Designing a nanobody against Protein NATD1

Target, Protein NATD1: MARFYTIRSNIINSAIIDCASKRIFKVRLDGSENYATVGYEQIDDNTYNLVHTNIPEELQGRGLGTILAQRIFEHLVNNNKKFKLTCEFLQNVYAKKFSDKYSAYVI

Starting nanobody and first template, numbered sequentially along the chain: QVQLVESGGGLVQSGDSLRLSCTASGRTSDIYIMGWYRQAPGKRRELVADIFDDGRTYYADSVKGRFTISRDNTKDTVYLQMNSLKPEDTAVYYCNALDLLDARDYWGKGTQVTVSS

Computed backbone of the complex, before any changes:
Amino acid sequence: MARFYTIRSNIINSAIIDCASKRIFKVRLDGSENYATVGYEQIDDNTYNLVHTNIPEELQGRGLGTILAQRIFEHLVNNNKKFKLTCEFLQNVYAKKFSDKYSAYVI
Amino acid sequence: QVQLVESGGGLVQSGDSLRLSCTASGRTSDIYIMGWYRQAPGKRRELVADIFDDGRTYYADSVKGRFTISRDNTKDTVYLQMNSLKPEDTAVYYCNALDLLDARDYWGKGTQVTVSS
């Protein structure tokens, strides 16, 4: 496993991969098969429902999910998309830290 | 933008204590995590300790029980109390702050800690 600093840096800096066939956004953590993911449903061309978030268990509790949430929200905003937050984790993070910034984009 | 200034490094003997300080200035209201990293010559930079905006802390295994991260009442200054120092703790110690709204790390210039046997 890569050191935690490398993993956090990758979440902050790596490209978000939209794997539309699996309906997930993913960000590389380390190595070729280690990703953090956000699952989605596309409601229409301009609207997503974010339905679950996955961080590997050994990396949880260290703020990575909150950082991933910001990256995904900013990605959707930069592409002028609106989003619904069915994922309880994302709903809680949005309410606590991001409602002022992204309220125009959340349905 | 956030600026970080460390202080408190120095040369000490094995078994001694040191306290590092780091003060953040600029746009500090959205800092999510502040913490300390260290880098010894020829090694990767490694986490030492984090403190979150809600007060939760995290420590690397190598420093648990010896080091304590804390924060002042203004939340702009964090401290690293380093007890029972060992030669293996010799490194440049860097303050880090993660701003959540732009998802950006900020780094201090670092302070040298040298522990002689």

All structures and binding outcomes here are computed predictions, not laboratory measurements.

1. Q: For predicted binding, is changing binder aspartate 53 to serine and tyrosine 58 to glutamate an improvement or a regression? A: A large regression, so the template stays. In the binder's CDR2 loop, Asp53 forms a salt bridge with target Lys97, while Tyr58 lies against target Arg62 and hydrogen-bonds to it. The new design cannot be placed reliably on the target, and either substitution could be responsible.

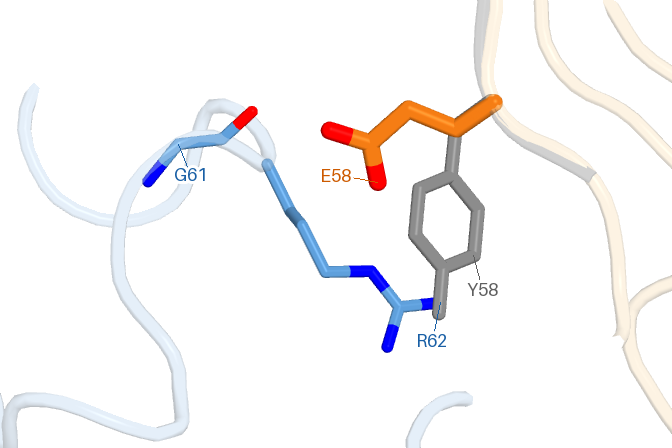
Binder tyrosine 58 to glutamate, overlaid on the template's pose, with the old side chain gray, the new one orange, and target Gly61 and Arg62 blue. Only one of the repeated predictions is pictured each time, with dashes for its possible hydrogen bonds; only those that persist from model to model count as bonds in the text.

2. Q: Should binder leucine 98 to tryptophan and aspartate 105 to tryptophan go into affinity maturation? A: No; together they are predicted to undermine binding severely. In the template's CDR3, Leu98 nestles against target Ile12 and Ile67, and Asp105 pairs with target Arg8. No dependable binding arrangement emerges for this design. The bulky rings may crowd the interface, and tryptophan cannot supply the salt bridge.

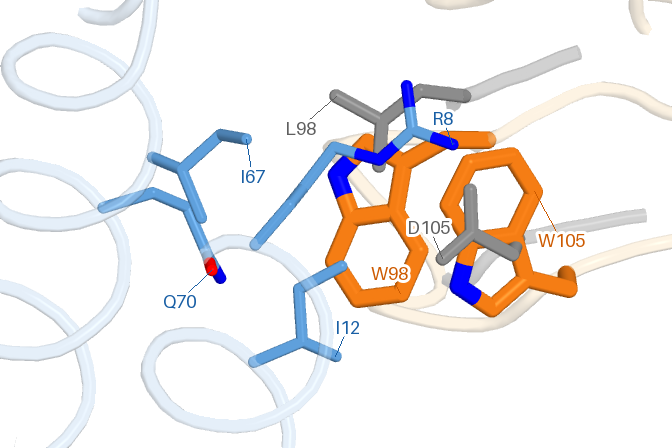
Binder leucine 98 and aspartate 105, each to tryptophan, with target Arg8, Ile12, Ile67 and Gln70.

3. Q: Is binder tyrosine 58 to arginine expected to enhance or reduce affinity? A: It is expected to reduce it sharply, and is dropped. The substitution puts a positive charge where the tyrosine ring meets target Arg62. Repulsion between the arginines is a plausible cause, although the new contacts are uncertain.

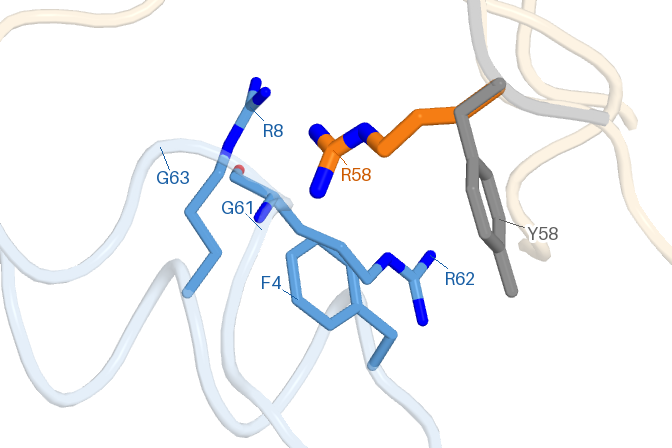
Binder tyrosine 58 to arginine, overlaid on the template's pose, with target Phe4, Arg8 and Gly61 through Gly63.

4. Q: With tyrosine 32 to proline, does the binder become less sticky toward the target? A: Yes, it is predicted to be far less sticky, so Tyr32 stays. This CDR1 residue rests against target Gly63, Thr66 and Lys97 and hydrogen-bonds to Thr66. Proline lacks the aromatic ring and hydroxyl and may distort the loop, though the modelled complex is too uncertain to show this.

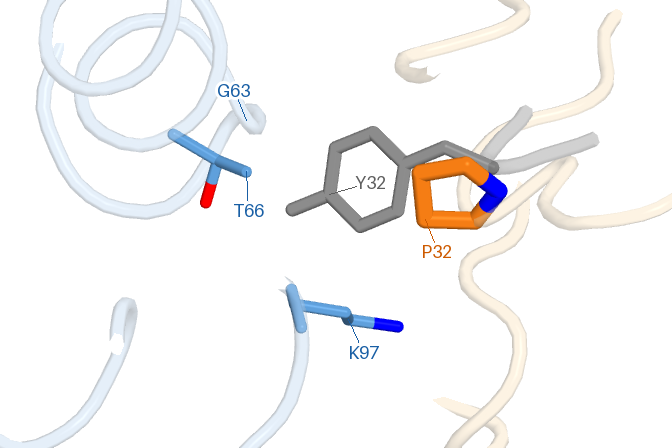
Binder tyrosine 32 to proline, with target Gly63, Thr66 and Lys97.

5. Q: Would binder asparagine 96 to glutamate plus leucine 100 to aspartate be a gain or a loss for binding? A: A large predicted loss, and neither is kept. In the template's CDR3, Asn96 hydrogen-bonds to target Arg8, and Leu100 sits against target Thr66, Lys97 and Phe98. Burying a charge in place of leucine may be costly, but the design has no reliable placement and the substitutions cannot be judged separately.

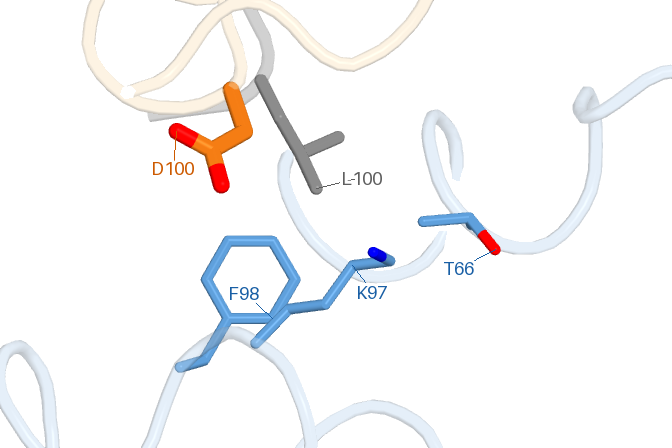
Binder leucine 100 to aspartate, overlaid on the template's pose, with target Thr66, Lys97 and Phe98.

6. Q: Is binder tyrosine 58 to methionine an improvement or a regression over the template? A: Neither; predicted binding is on par, and the template keeps tyrosine. Methionine gives up the hydrogen bond to target Arg62 but still lies against it, and binder Leu47 gains contact with target Phe4. This suggests that an uncharged packing surface matters more here than the hydroxyl.

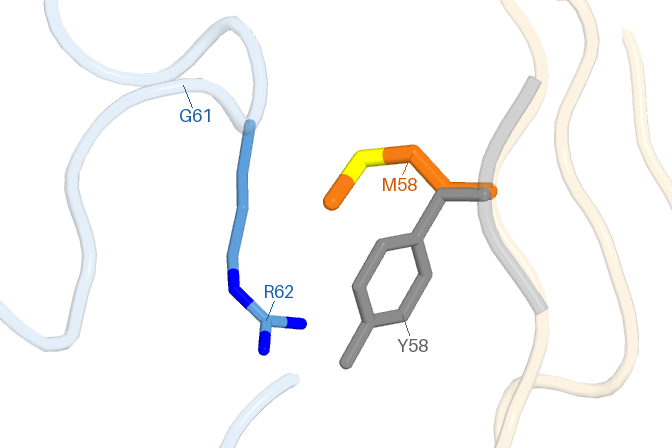
Binder tyrosine 58 to methionine, with target Gly61 and Arg62.

7. Q: Should binder tyrosine 32 to arginine and aspartate 53 to asparagine be carried forward? A: No; they are predicted to weaken binding greatly. Both original residues meet target Lys97, Tyr32 by packing and Asp53 through a salt bridge. Adding a positive charge while removing a negative one probably suits that lysine poorly, but the new geometry is unresolved.

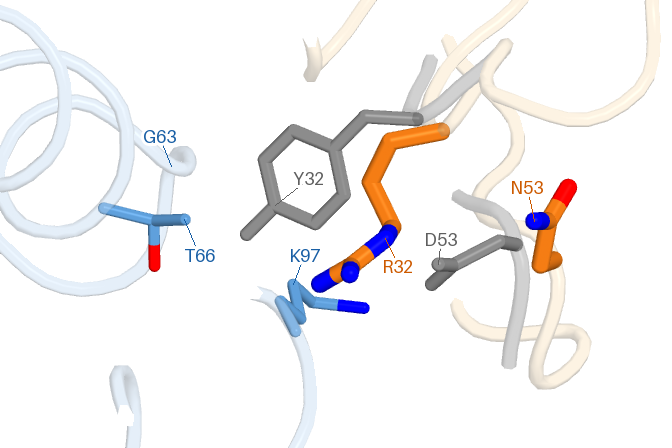
Binder tyrosine 32 to arginine and aspartate 53 to asparagine, overlaid on the template's pose, with target Gly63, Thr66 and Lys97.

8. Q: Is binder leucine 101 to valine expected to be affinity-enhancing or affinity-reducing? A: It is expected to be neither, so the template stands. Leu101, in CDR3, touches target Phe98 and makes backbone hydrogen bonds to target Gln70 and Lys101. The shorter valine only grazes Gln70 and Lys101, but binder Leu100 now reaches target Ile67, which may compensate.

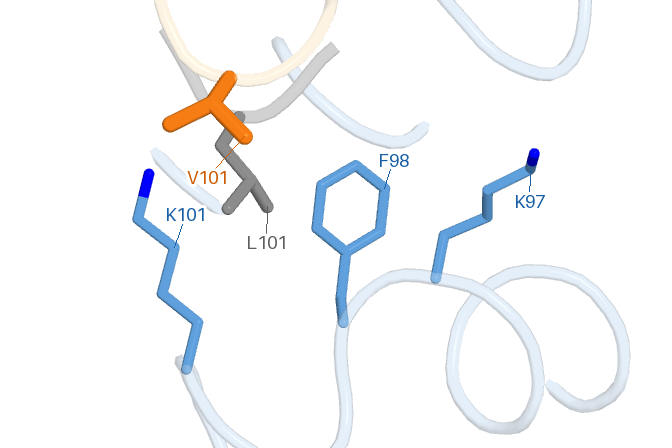
Binder leucine 101 to valine, with target Lys97, Phe98 and Lys101.

9. Q: With isoleucine 33 to valine and leucine 98 to threonine, does the binder become less sticky? A: Yes, much less in the prediction, and both are discarded. Binder Ile33, in CDR1, only brushes target Arg8 and Arg62, while binder Leu98 contacts target Ile12 and Ile67. Small, polar threonine may cover those isoleucines poorly, but there is no trustworthy fit to inspect, and valine may contribute too.

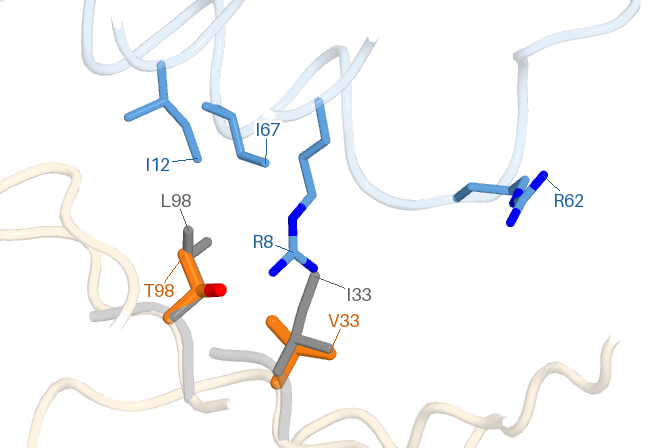
Binder isoleucine 33 to valine and leucine 98 to threonine, overlaid on the template's pose, with target Arg8, Ile12, Arg62 and Ile67.

10. Q: Would binder asparagine 96 to phenylalanine be a gain or a loss for binding? A: A predicted loss, so Asn96 remains. Its amide hydrogen-bonds to target Arg8, which the larger, nonpolar ring cannot do in the same way. The new contacts are unclear, but the site may prefer a compact polar residue.

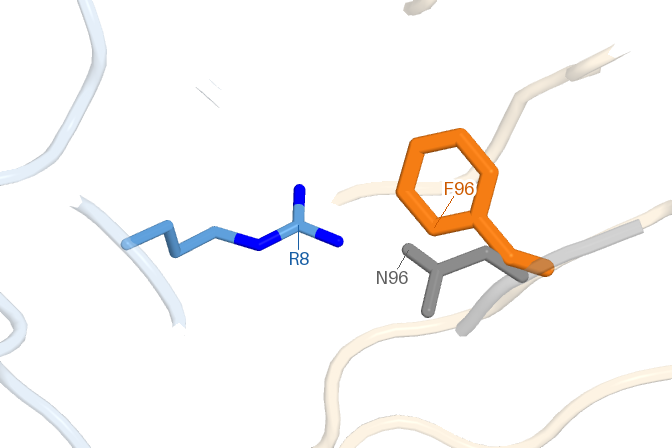
Binder asparagine 96 to phenylalanine, with target Arg8.

11. Q: In terms of binding, is binder tyrosine 32 to leucine an improvement or a regression? A: A predicted regression, though milder than with proline, and it is not kept. Leucine cannot hydrogen-bond to target Thr66, but might preserve some of the ring's packing. The design's position on the target is too doubtful to confirm that.

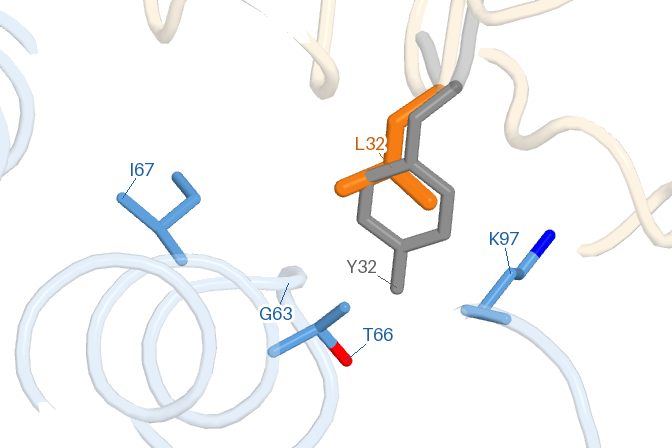
Binder tyrosine 32 to leucine, with target Gly63, Thr66, Ile67 and Lys97.

12. Q: Should binder phenylalanine 52 to asparagine go into affinity maturation? A: No; computed binding falls steeply. Phe52, in CDR2, lies over target Arg62 and Gly63, where glycine's lack of a side chain can let a flat ring approach closely. Asparagine probably offers too little surface, though no reliable structure shows where it sits.

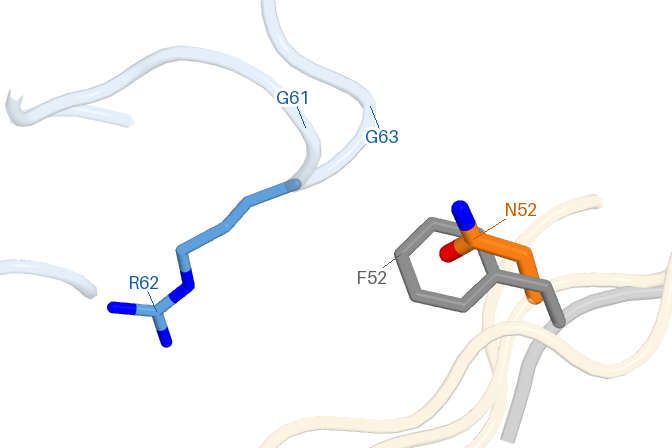
Binder phenylalanine 52 to asparagine, with target Gly61, Arg62 and Gly63.

13. Q: Is binder tyrosine 32 to serine expected to raise or lower affinity? A: It is expected to lower it greatly, leaving the template unchanged. Serine keeps a hydroxyl but is probably too short to span target Gly63, Thr66 and Lys97. Its contacts are undetermined, yet taken with the leucine result, this suggests that the position needs bulk as well as a hydrogen-bonding group.

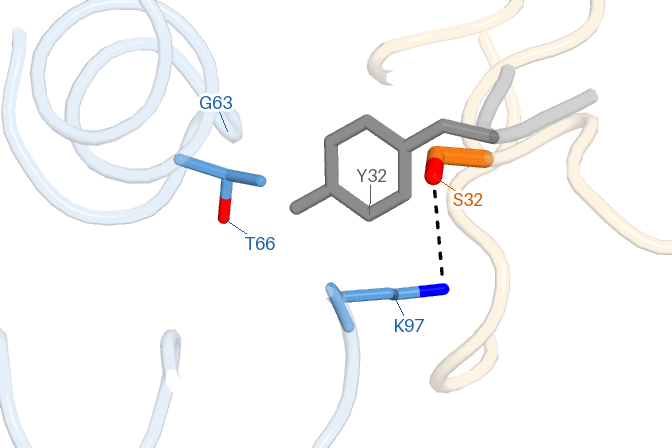
Binder tyrosine 32 to serine, with target Gly63, Thr66 and Lys97.

14. Q: Does tyrosine 58 to aspartate make the binder less sticky toward the target? A: Yes, far less as modelled, so tyrosine stays. An acid might seem a natural partner for target Arg62, but no convincing complex results. Since methionine is tolerated and neither charge is, packing along that arginine appears to be what counts.

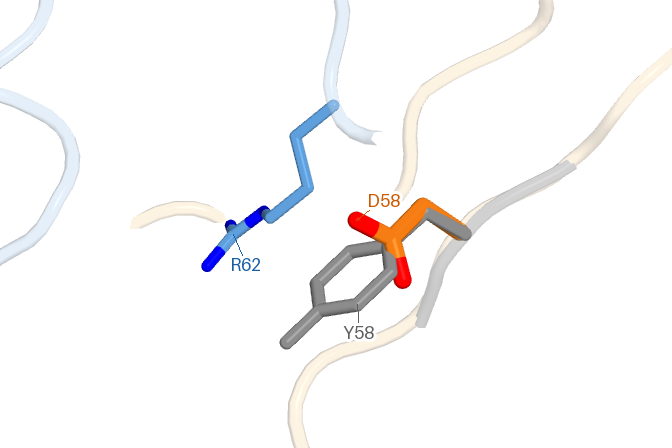
Binder tyrosine 58 to aspartate, overlaid on the template's pose, with target Arg62.

15. Q: Would binder isoleucine 33 to tyrosine be a gain or a loss? A: A large loss in predicted binding, and it is set aside. Ile33 makes only glancing contact with target Arg8 and Arg62, and tyrosine's placement is uncertain, so the contacts do not explain the drop. There may simply be no room for a ring.

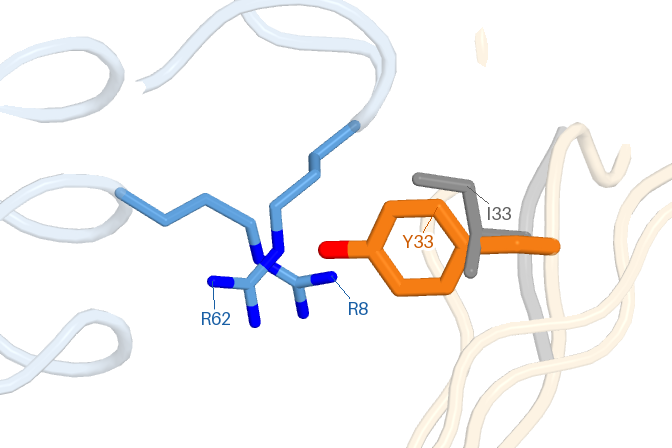
Binder isoleucine 33 to tyrosine, overlaid on the template's pose, with target Arg8 and Arg62.

16. Q: Is binder aspartate 105 to glutamate an improvement or a regression over the template? A: A large improvement in predicted binding, and this design becomes the template. Glu105 keeps the salt bridge with target Arg8 and adds packing against both Arg8 and target Ile12. Binder framework residue Tyr37 also comes against Arg8. The extra methylene group seems to provide reach and contact surface while preserving the charge.

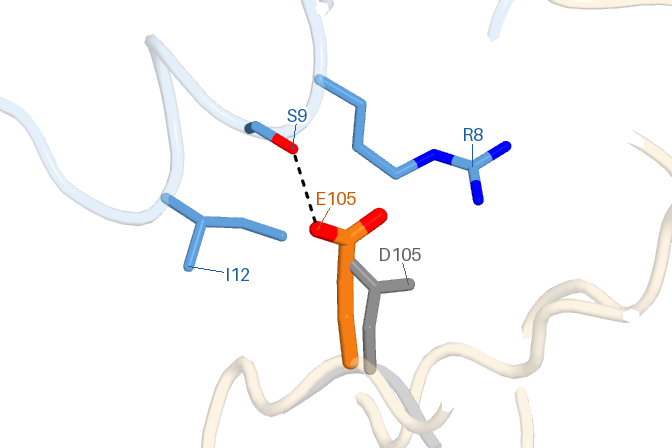
Binder aspartate 105 to glutamate, with target Arg8, Ser9 and Ile12.

17. Q: Should binder alanine 103 to leucine be carried forward? A: Yes; it is predicted to boost binding greatly, and joins Glu105 in the template. Ala103, in CDR3, scarcely reaches target Ile12, Gln70 and Arg71, whereas leucine fits against these helical residues and target Ile67. Binder Arg44 also gains contact with target Tyr5. In exchange, binder Tyr37 and Glu105 stop packing against target Arg8, and binder Arg56 loses a hydrogen bond to the backbone of target Gly61. Filling the space with a hydrophobic side chain apparently outweighs these losses.

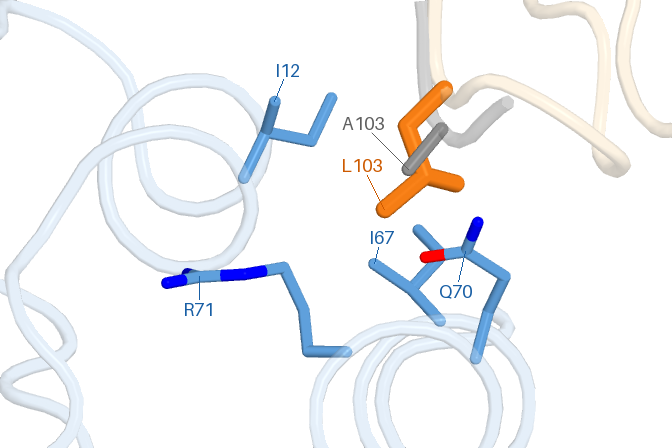
Binder alanine 103 to leucine, with target Ile12, Ile67, Gln70 and Arg71.

18. Q: Are binder leucine 100 to isoleucine and leucine 101 to glutamine expected to enhance or reduce affinity? A: They are expected to enhance it, and both enter the template. Ile100 retains contact with target Thr66, Lys97 and Phe98 and adds Ile67. Gln101 keeps the backbone hydrogen bonds to target Gln70 and Lys101 and the contact with Phe98, while its amide adds a hydrogen bond to the backbone of Lys97. Binder Arg44 loses its contact with target Tyr5. The gain could come from either substitution or both.

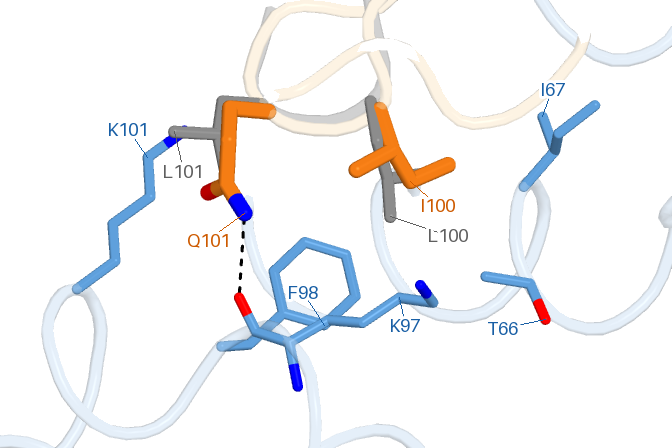
Binder leucine 100 to isoleucine and leucine 101 to glutamine, with target Thr66, Ile67, Lys97, Phe98 and Lys101.

Design 18 is the best overall. It carries Ile100, Gln101, Leu103 and Glu105, all in CDR3, and is predicted to bind far better than the starting nanobody, with a confidently modelled interface.

Final sequence: QVQLVESGGGLVQSGDSLRLSCTASGRTSDIYIMGWYRQAPGKRRELVADIFDDGRTYYADSVKGRFTISRDNTKDTVYLQMNSLKPEDTAVYYCNALDIQDLREYWGKGTQVTVSS

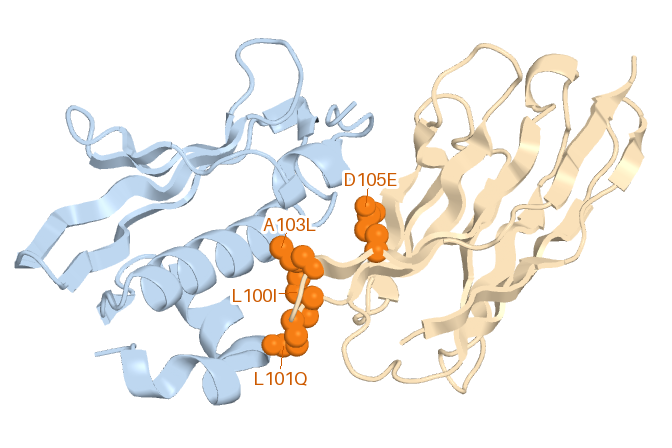
The whole final complex, with the target pale blue, the binder pale orange, and the side chains that differ from the start as orange spheres.

The predictions favor a binder whose CDR3 covers the target's helical surface around Ile12, Ile67 and Phe98 with aliphatic side chains, here Leu98, Ile100 and Leu103. Beside them, binder position 101 hydrogen-bonds through its backbone, and glutamine there can also reach the target's backbone. Target Arg8 is best served by acidic and polar partners: in the final model, binder Glu105 and Asp50 form salt bridges with it and Asn96 a hydrogen bond, with Ile33 packed alongside. Binder Asp53 likewise pairs with target Lys97.

Along target Arg62, Gly63 and Thr66, the predictions favor the binder's aromatic Tyr32 and Phe52, plus a sizeable uncharged residue at 58, either tyrosine or methionine. They disfavor either charge at binder position 58, smaller side chains at 32 or 52, and aromatic rings at 33 or 96. Tryptophan or threonine at 98, aspartate at 100, and removing the acid at 53 or 105 also look unfavorable, though each is seen only in a paired substitution. Overall, the predictions reward keeping the aromatic contacts and salt bridges while extending CDR3 side chains toward nearby target surface.